Shaping a minibinder against a bacterial thioredoxin-like protein

A tryptophan sat just ahead of a pair of cysteines, offering a broad aromatic ring for a partner to lean on. It belonged to our target, a thiol-disulfide isomerase or thioredoxin from Pseudomonadota. Every structure and outcome here came from prediction, and none was measured.

The target sequence was: MKKIKFSYFVIALPLLFASPSFAEHLERASSSCHLTTLDGQPTYDLQELKGKVVYMDFWASWCPPCIKSFPFLNQLEQDLKDEGLHVVGINLDEKVTDAQEFLAKNPVDFSIVADPSKQCAKVFELMAMPTSYLIDRNGNIRHVHQGFRSGESEELRALITQLLKE

The starting 81-residue binder was: MSEEFEEWKKYILERLRKAGISEEEIKEIEEKLNKFREKFEKHFELFKQVVDLPPKEILEYLKKILKKLDENPNFLDIFVR

The two are predicted to dock like this:
Amino acid sequence: MKKIKFSYFVIALPLLFASPSFAEHLERASSSCHLTTLDGQPTYDLQELKGKVVYMDFWASWCPPCIKSFPFLNQLEQDLKDEGLHVVGINLDEKVTDAQEFLAKNPVDFSIVADPSKQCAKVFELMAMPTSYLIDRNGNIRHVHQGFRSGESEELRALITQLLKE
Amino acid sequence: MSEEFEEWKKYILERLRKAGISEEEIKEIEEKLNKFREKFEKHFELFKQVVDLPPKEILEYLKKILKKLDENPNFLDIFVR
């Protein structure tokens, strides 16, 4: 009687709970980050942006360097929206009227939302302004861009175009 | 860090002076920068890029930040360190 018993296991790894480390940034953020319109109405959940490449820009009317990127963001929106780009400006003003007054003087073509609780800034670990987050179609941050210099716009556009093709 | 802030402050104020901003206004700004020294030192990465702006924009930016700090000294606490 010959037996060939392979009682040895390769273990099915219960370490599938590395799932939290594989969770998309947008998915993890959506539990704490509740965006509103500037006047405080509910708006979309961050998870609704999955499937699009997202250019997320944190700004405030008291941050003049933050606003220098707006012509670039308008151009990105106009050029790439139909290819799957979503540009969103997340406002951090404490007074909504400050943001509204600024936008009346500086109209934009991209989405503007607010983070009144500041929980989105906290979840994205915002360290300074201006800061932009480039997020792929799966909801993962692929690039964090601090500051804005006009010489960097071509490099950012090339990266966005690459992510759109994935 | 206090050494970086003092160098930054001196540089900024001299740029404003060379741009023709009055000594009276420069003194007022310097006094407020000193008043909120700890906030500027804690958040120095936010402010170091200001040196790249034209002097009129530096002035406007600083005046807005200092007004915000007068109204709410903790408004910069949204930034993670």

That tryptophan was the target's Trp62, and the binder's fourth helix and tail loop gathered around it. Each swap was made in the binder, on the running best.

We began with Phe75 to Val and Phe79 to Tyr, both in the tail. Both old rings touched the target's Trp62, and Phe79 also lay along its Leu126 to Met129 loop. The candidate ranked worse. It had no reliable placement, so contacts could not tell us which swap hurt.

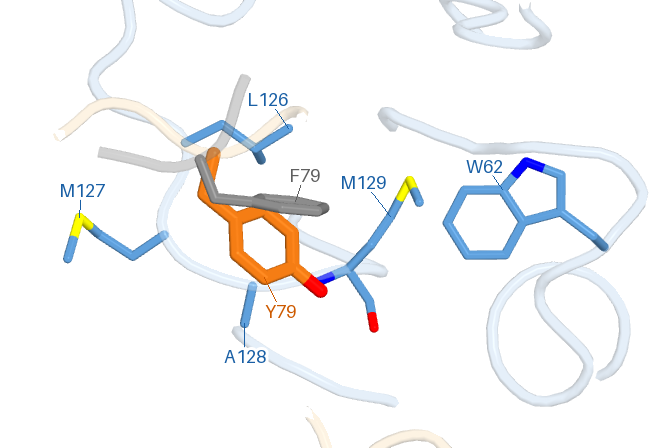
Phe79 to Tyr near the target's Trp62 and Leu126 to Met129, with the old side chain gray, the new orange and the target blue. In every panel, a dashed line is a polar contact in that particular model; some don't hold up in repeat predictions, and the text doesn't count them.

Next came Phe79 to Val, with Lys64 to Arg in the fourth helix, where the lysine rested on the target's Trp62. By the model, this candidate was less likely to bind. Its position was uncertain; perhaps valine filled too little of the space the ring left.

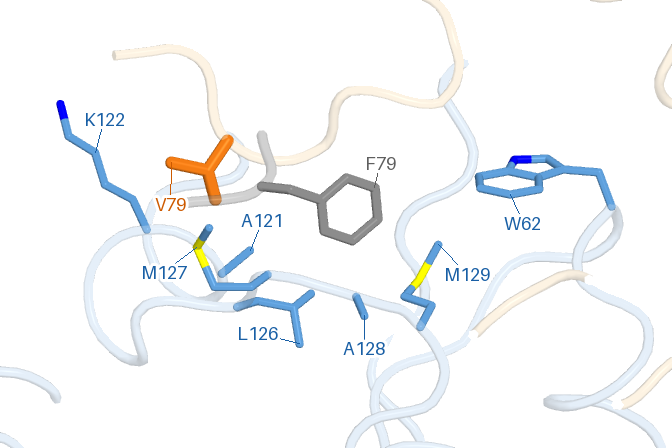
Phe79 to Val beside the target's Trp62 and Leu126 to Met129.

Then we tried Leu53 to Met, Tyr61 to Trp and Phe79 to Asn. Loop residue Leu53 touched the target's Pro65, while Tyr61, in the fourth helix, covered Trp62, Pro64 and Pro65. The ranking hardly moved, and we kept the start. In a shifted pose, Met53 and Trp61 met the target's Pro64, while Trp61 and Asn79 hydrogen-bonded to the backbone of its Trp62 and Leu126, respectively. Those bonds may have offset lost packing.

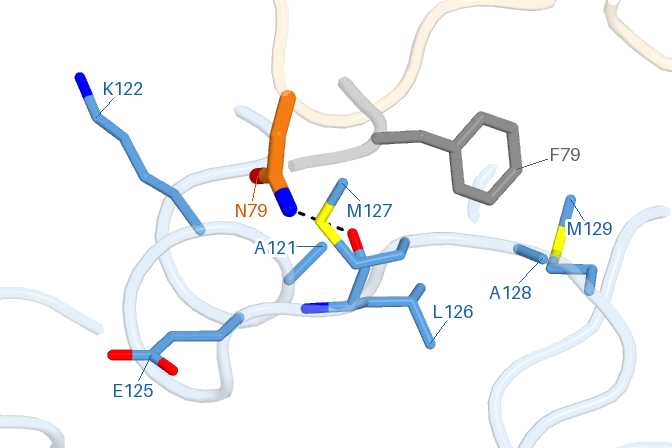
Phe79 to Asn beside the target's Glu125 to Met129.

Tyr61 to Met, Lys64 to Gln and Phe79 to Val replaced three neighbors of the target's Trp62. The modelled interface deteriorated. No dependable pose emerged, possibly because two rings had gone with little to compensate.

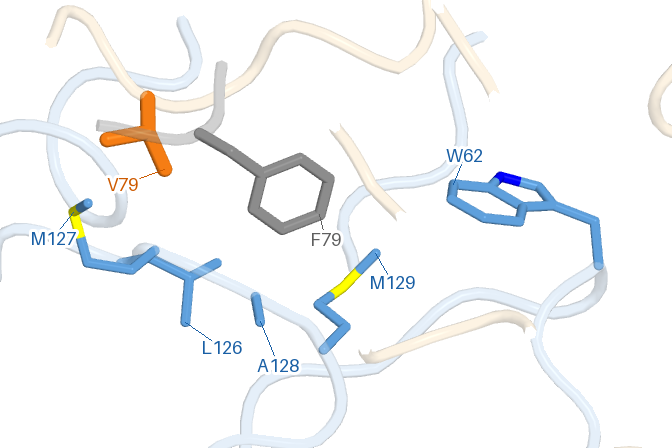
Phe79 to Val with the target's Trp62 and Leu126 to Met129.

Lys64 to Ala was paired with Val80 to Ala. The lysine lay on the target's Trp62; the tail valine touched its Glu125 and made a backbone hydrogen bond with Leu126. This candidate ranked far better and became the running best. Ala80 kept those contacts, while Ala64 only grazed Trp62. The pose shifted, Tyr61 gained a hydrogen bond to the target's Met129 backbone, and the binder's Lys68 switched its salt bridge from Asp98 to Glu94. Smaller side chains may have let the binder settle, though neither swap was tested alone.

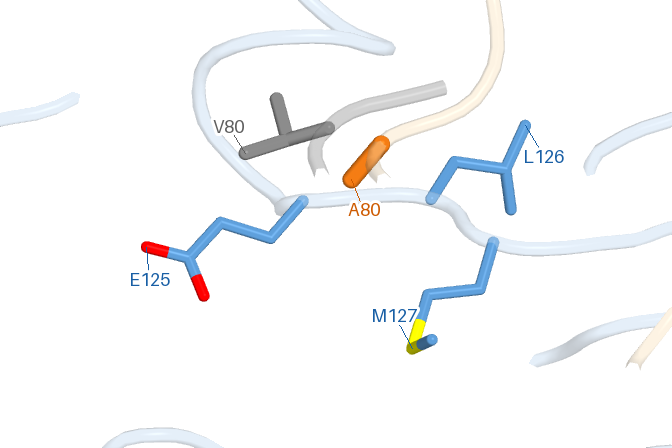
Val80 to Ala by the target's Glu125, Leu126 and Met127, with the old binder laid onto the new pose.

We moved to Asp52 to Arg, in the third helix, and Ile78 to Val, in the tail. Asp52 had no stable contact, and Ile78 touched the target's Trp62 and Lys118. The modelled interface improved, and both swaps were carried forward. Val78 sat against the target's Leu92 and Lys118, Arg52 brushed Arg149, and the binder's Asp77 lost a backbone hydrogen bond to Lys122. These contacts did not clearly explain the gain.

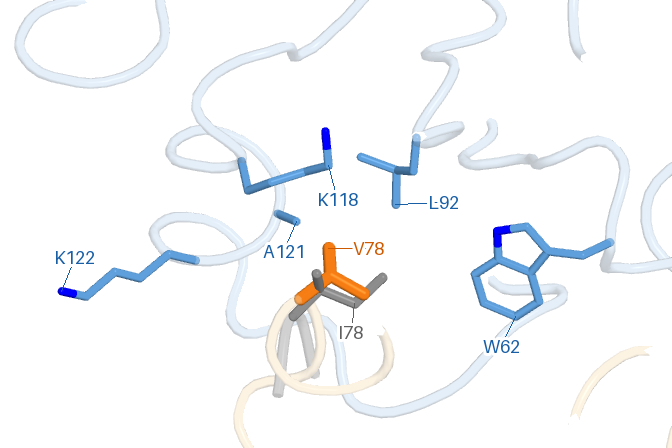
Ile78 to Val among the target's Trp62, Leu92 and Lys118.

The next candidate combined Glu31 to Lys, Phe75 to Met and Ala80 to Lys. Glu31, in the second helix, made no lasting contact; Phe75 touched the target's Trp62, and Ala80 its Glu125 and Leu126. The model judged it far less likely to bind. Met75 still met Trp62, and Lys80 added a salt bridge to Glu125. But Tyr61 lost its hydrogen bond and the binder's Gln49 left the target's Gln146, losses that may have outweighed the new charge pair.

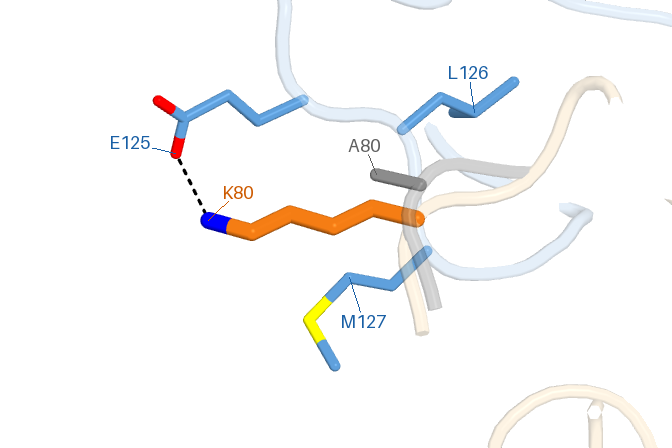
Ala80 to Lys by the target's Glu125, Leu126 and Met127.

Leu53 to Phe, Ala64 to Asn and Arg81 to Glu followed. The old residues touched, in turn, the target's Pro65, its Trp62 and Pro64, and, faintly, its Met127. The candidate ranked about level, so the running best stood. Phe53 reached the target's Pro130 and Gly147 as well, and Asn64 hydrogen-bonded to the Trp62 backbone, while the binder's Lys68 lost Glu94. Extra contacts apparently brought no net benefit.

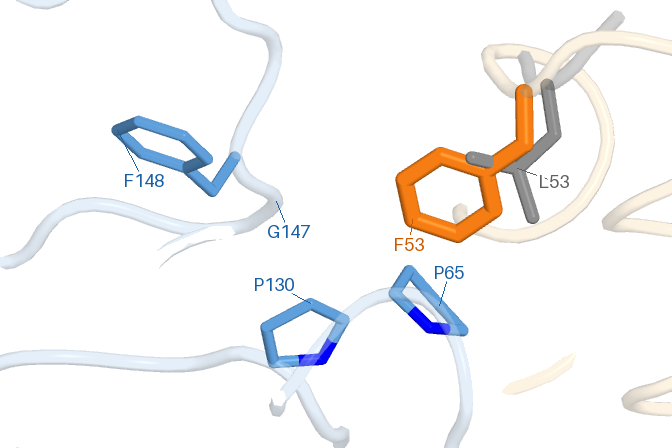
Leu53 to Phe near the target's Pro65, Pro130, Gly147 and Phe148.

In the third helix, we made Phe44 to Leu and Leu46 to Phe. Only Leu46 steadily touched the target, at Ala128. The candidate ranked better and took over as the running best. Phe46 stayed on Ala128; the binder's Ile65 gained contact with Trp62 and Ala80 with Met127, while Val78 left Leu92. Repacking of the helix may have adjusted the wider fit.

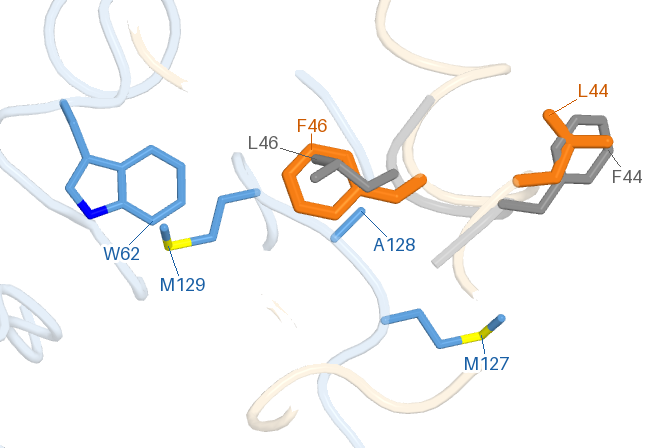
Leu46 to Phe and Phe44 to Leu, with the target's Trp62 and Met127 to Met129.

Then came Met1 to Gly at the chain's start, Phe47 to Leu in the third helix, and Phe75 to Met. Of these, only Phe75 had a steady partner, the target's Trp62. By the model, the result was more likely to bind, and we kept all three. Met75 held that contact. Phe46 left the target's Ala128, but the binder's Glu45 reached Gln146, and Gln49 met Ala128 and hydrogen-bonded to the Pro130 backbone. The third helix may have seated better. Since Met75 had also appeared in a much poorer candidate, context evidently mattered.

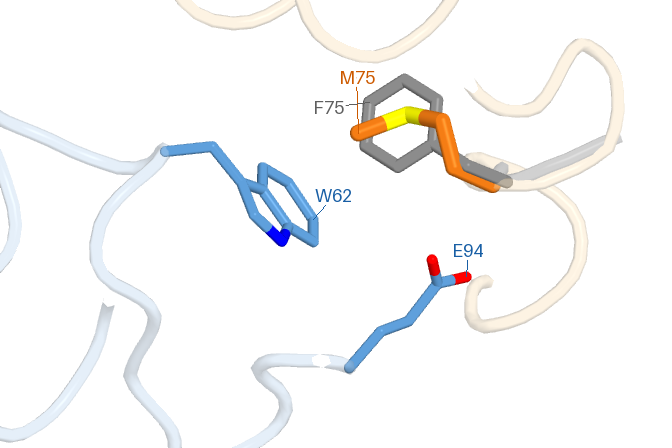
Phe75 to Met near the target's Trp62 and Glu94.

We next tried Tyr61 to Phe and Val78 to Asp. Tyr61 spanned the target's Trp62 to Pro65 and bonded to its Met129 backbone; Val78 touched Trp62, Leu92 and Lys118. The modelled interface deteriorated sharply. The pose moved, and Phe61, lacking a hydroxyl, kept only Cys63 and Pro65. Asp78 landed near the target's Glu94, like charge against like. Either the lost bond or the repulsion could have been responsible.

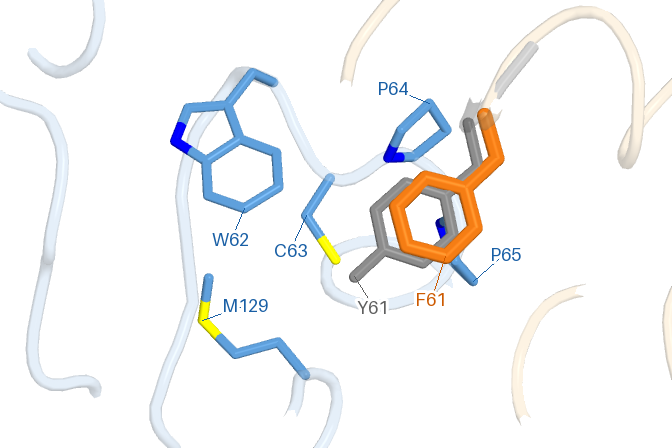
Tyr61 to Phe with the target's Trp62 to Pro65 and Met129.

Gln49 to Ser came with Ala80 to Lys. The glutamine touched the target's Ala128 and Gln146 and hydrogen-bonded to Pro130 and Thr131; Ala80 lay by Glu125 and Leu126. The ranking was essentially unchanged, and neither swap was kept. Ser49 only skimmed Ala128 and Met129, while Lys80 again paired with Glu125. A loss and a gain may have cancelled, and Lys80 alone seemed unlikely to explain the earlier drop.

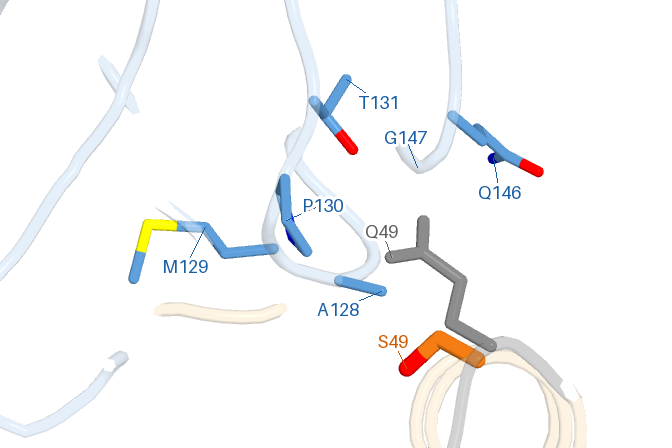
Gln49 to Ser by the target's Ala128 to Thr131 and Gln146.

Another candidate carried Lys68 to Asp, in the fourth helix, and Phe79 to Tyr. This lysine lay on the target's Trp62 and formed a salt bridge with Asp98, while Phe79 still joined Trp62 to the Leu126 loop. It ranked far worse. With no trustworthy pose, we could only suspect repulsion from Asp98, or a hydroxyl poorly suited to the nonpolar spot around position 79.

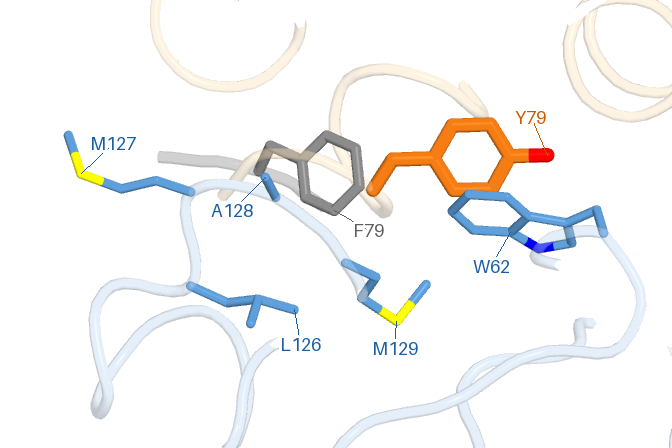
Phe79 to Tyr, laid onto the earlier pose, with the target's Trp62 and Leu126 to Met129.

Glu57 to Val and Tyr61 to Glu both changed the fourth helix. Glu57 formed a salt bridge with the target's Lys68, and Tyr61 covered the Trp62 to Pro65 stretch. Binding became far less likely, by the model. No convincing arrangement appeared; plausibly, losing a charge pair while putting an acid on a nonpolar patch cost too much.

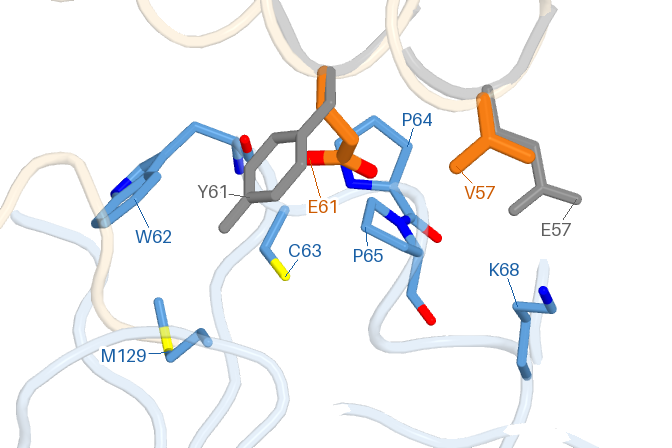
Tyr61 to Glu and Glu57 to Val, laid onto the earlier pose, with the target's Trp62 to Pro65, Lys68 and Met129.

Tyr61 to Trp was then joined by Ala80 to Pro. Both old residues hydrogen-bonded to the target's backbone, at Met129 and Leu126 respectively. The modelled interface deteriorated greatly. Trp61 touched only Pro65, and Pro80, with no amide hydrogen to donate, lost the Leu126 bond. The binder's Gln49 also let go of Pro130 and Gln146. Trp61 had been tolerated earlier, when it found a backbone bond of its own, so the missing bonds may have mattered more than ring size.

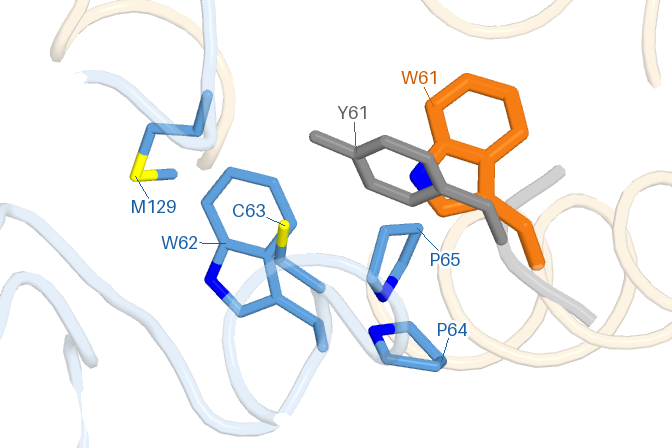
Tyr61 to Trp with the target's Trp62 to Pro65 and Met129.

The overall best was therefore the candidate that introduced Gly1, Leu47 and Met75, on top of Ala64, Ala80, Arg52, Val78, Leu44 and Phe46. It ranked far better than the start, with a confidently predicted interface.

Its sequence was: GSEEFEEWKKYILERLRKAGISEEEIKEIEEKLNKFREKFEKHLEFLKQVVRLPPKEILEYLKAILKKLDENPNMLDVFAR

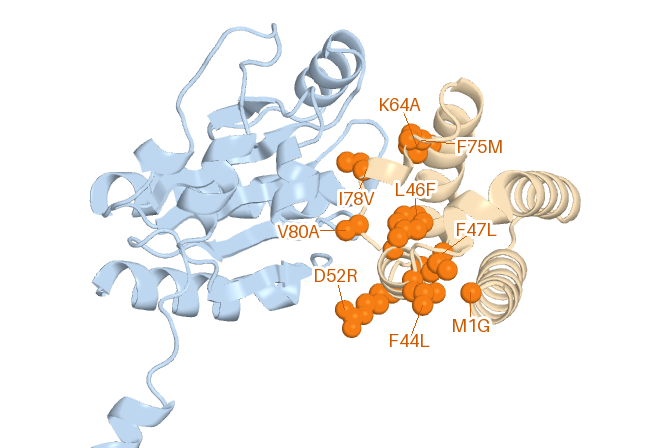
The final complex, target pale blue and binder pale orange, with side chains changed from the start as orange spheres.

So what did this target want? With the caution that swaps always came in groups, the predictions favored nonpolar packing around its Trp62, from the binder's Ile65, Met75, Val78 and Phe79, with a small alanine at 64. They favored tyrosine at binder position 61, its ring on the target's prolines and its hydroxyl available to Met129, and a residue at 80 whose backbone could bond to Leu126. At the edges, the binder's Glu57 and Lys68 met opposite charges, and Gln49 offered hydrogen bonds, though it seemed replaceable. The predictions argued against acids at binder positions 61, 68 and 78, proline at 80, and valine or tyrosine at 79.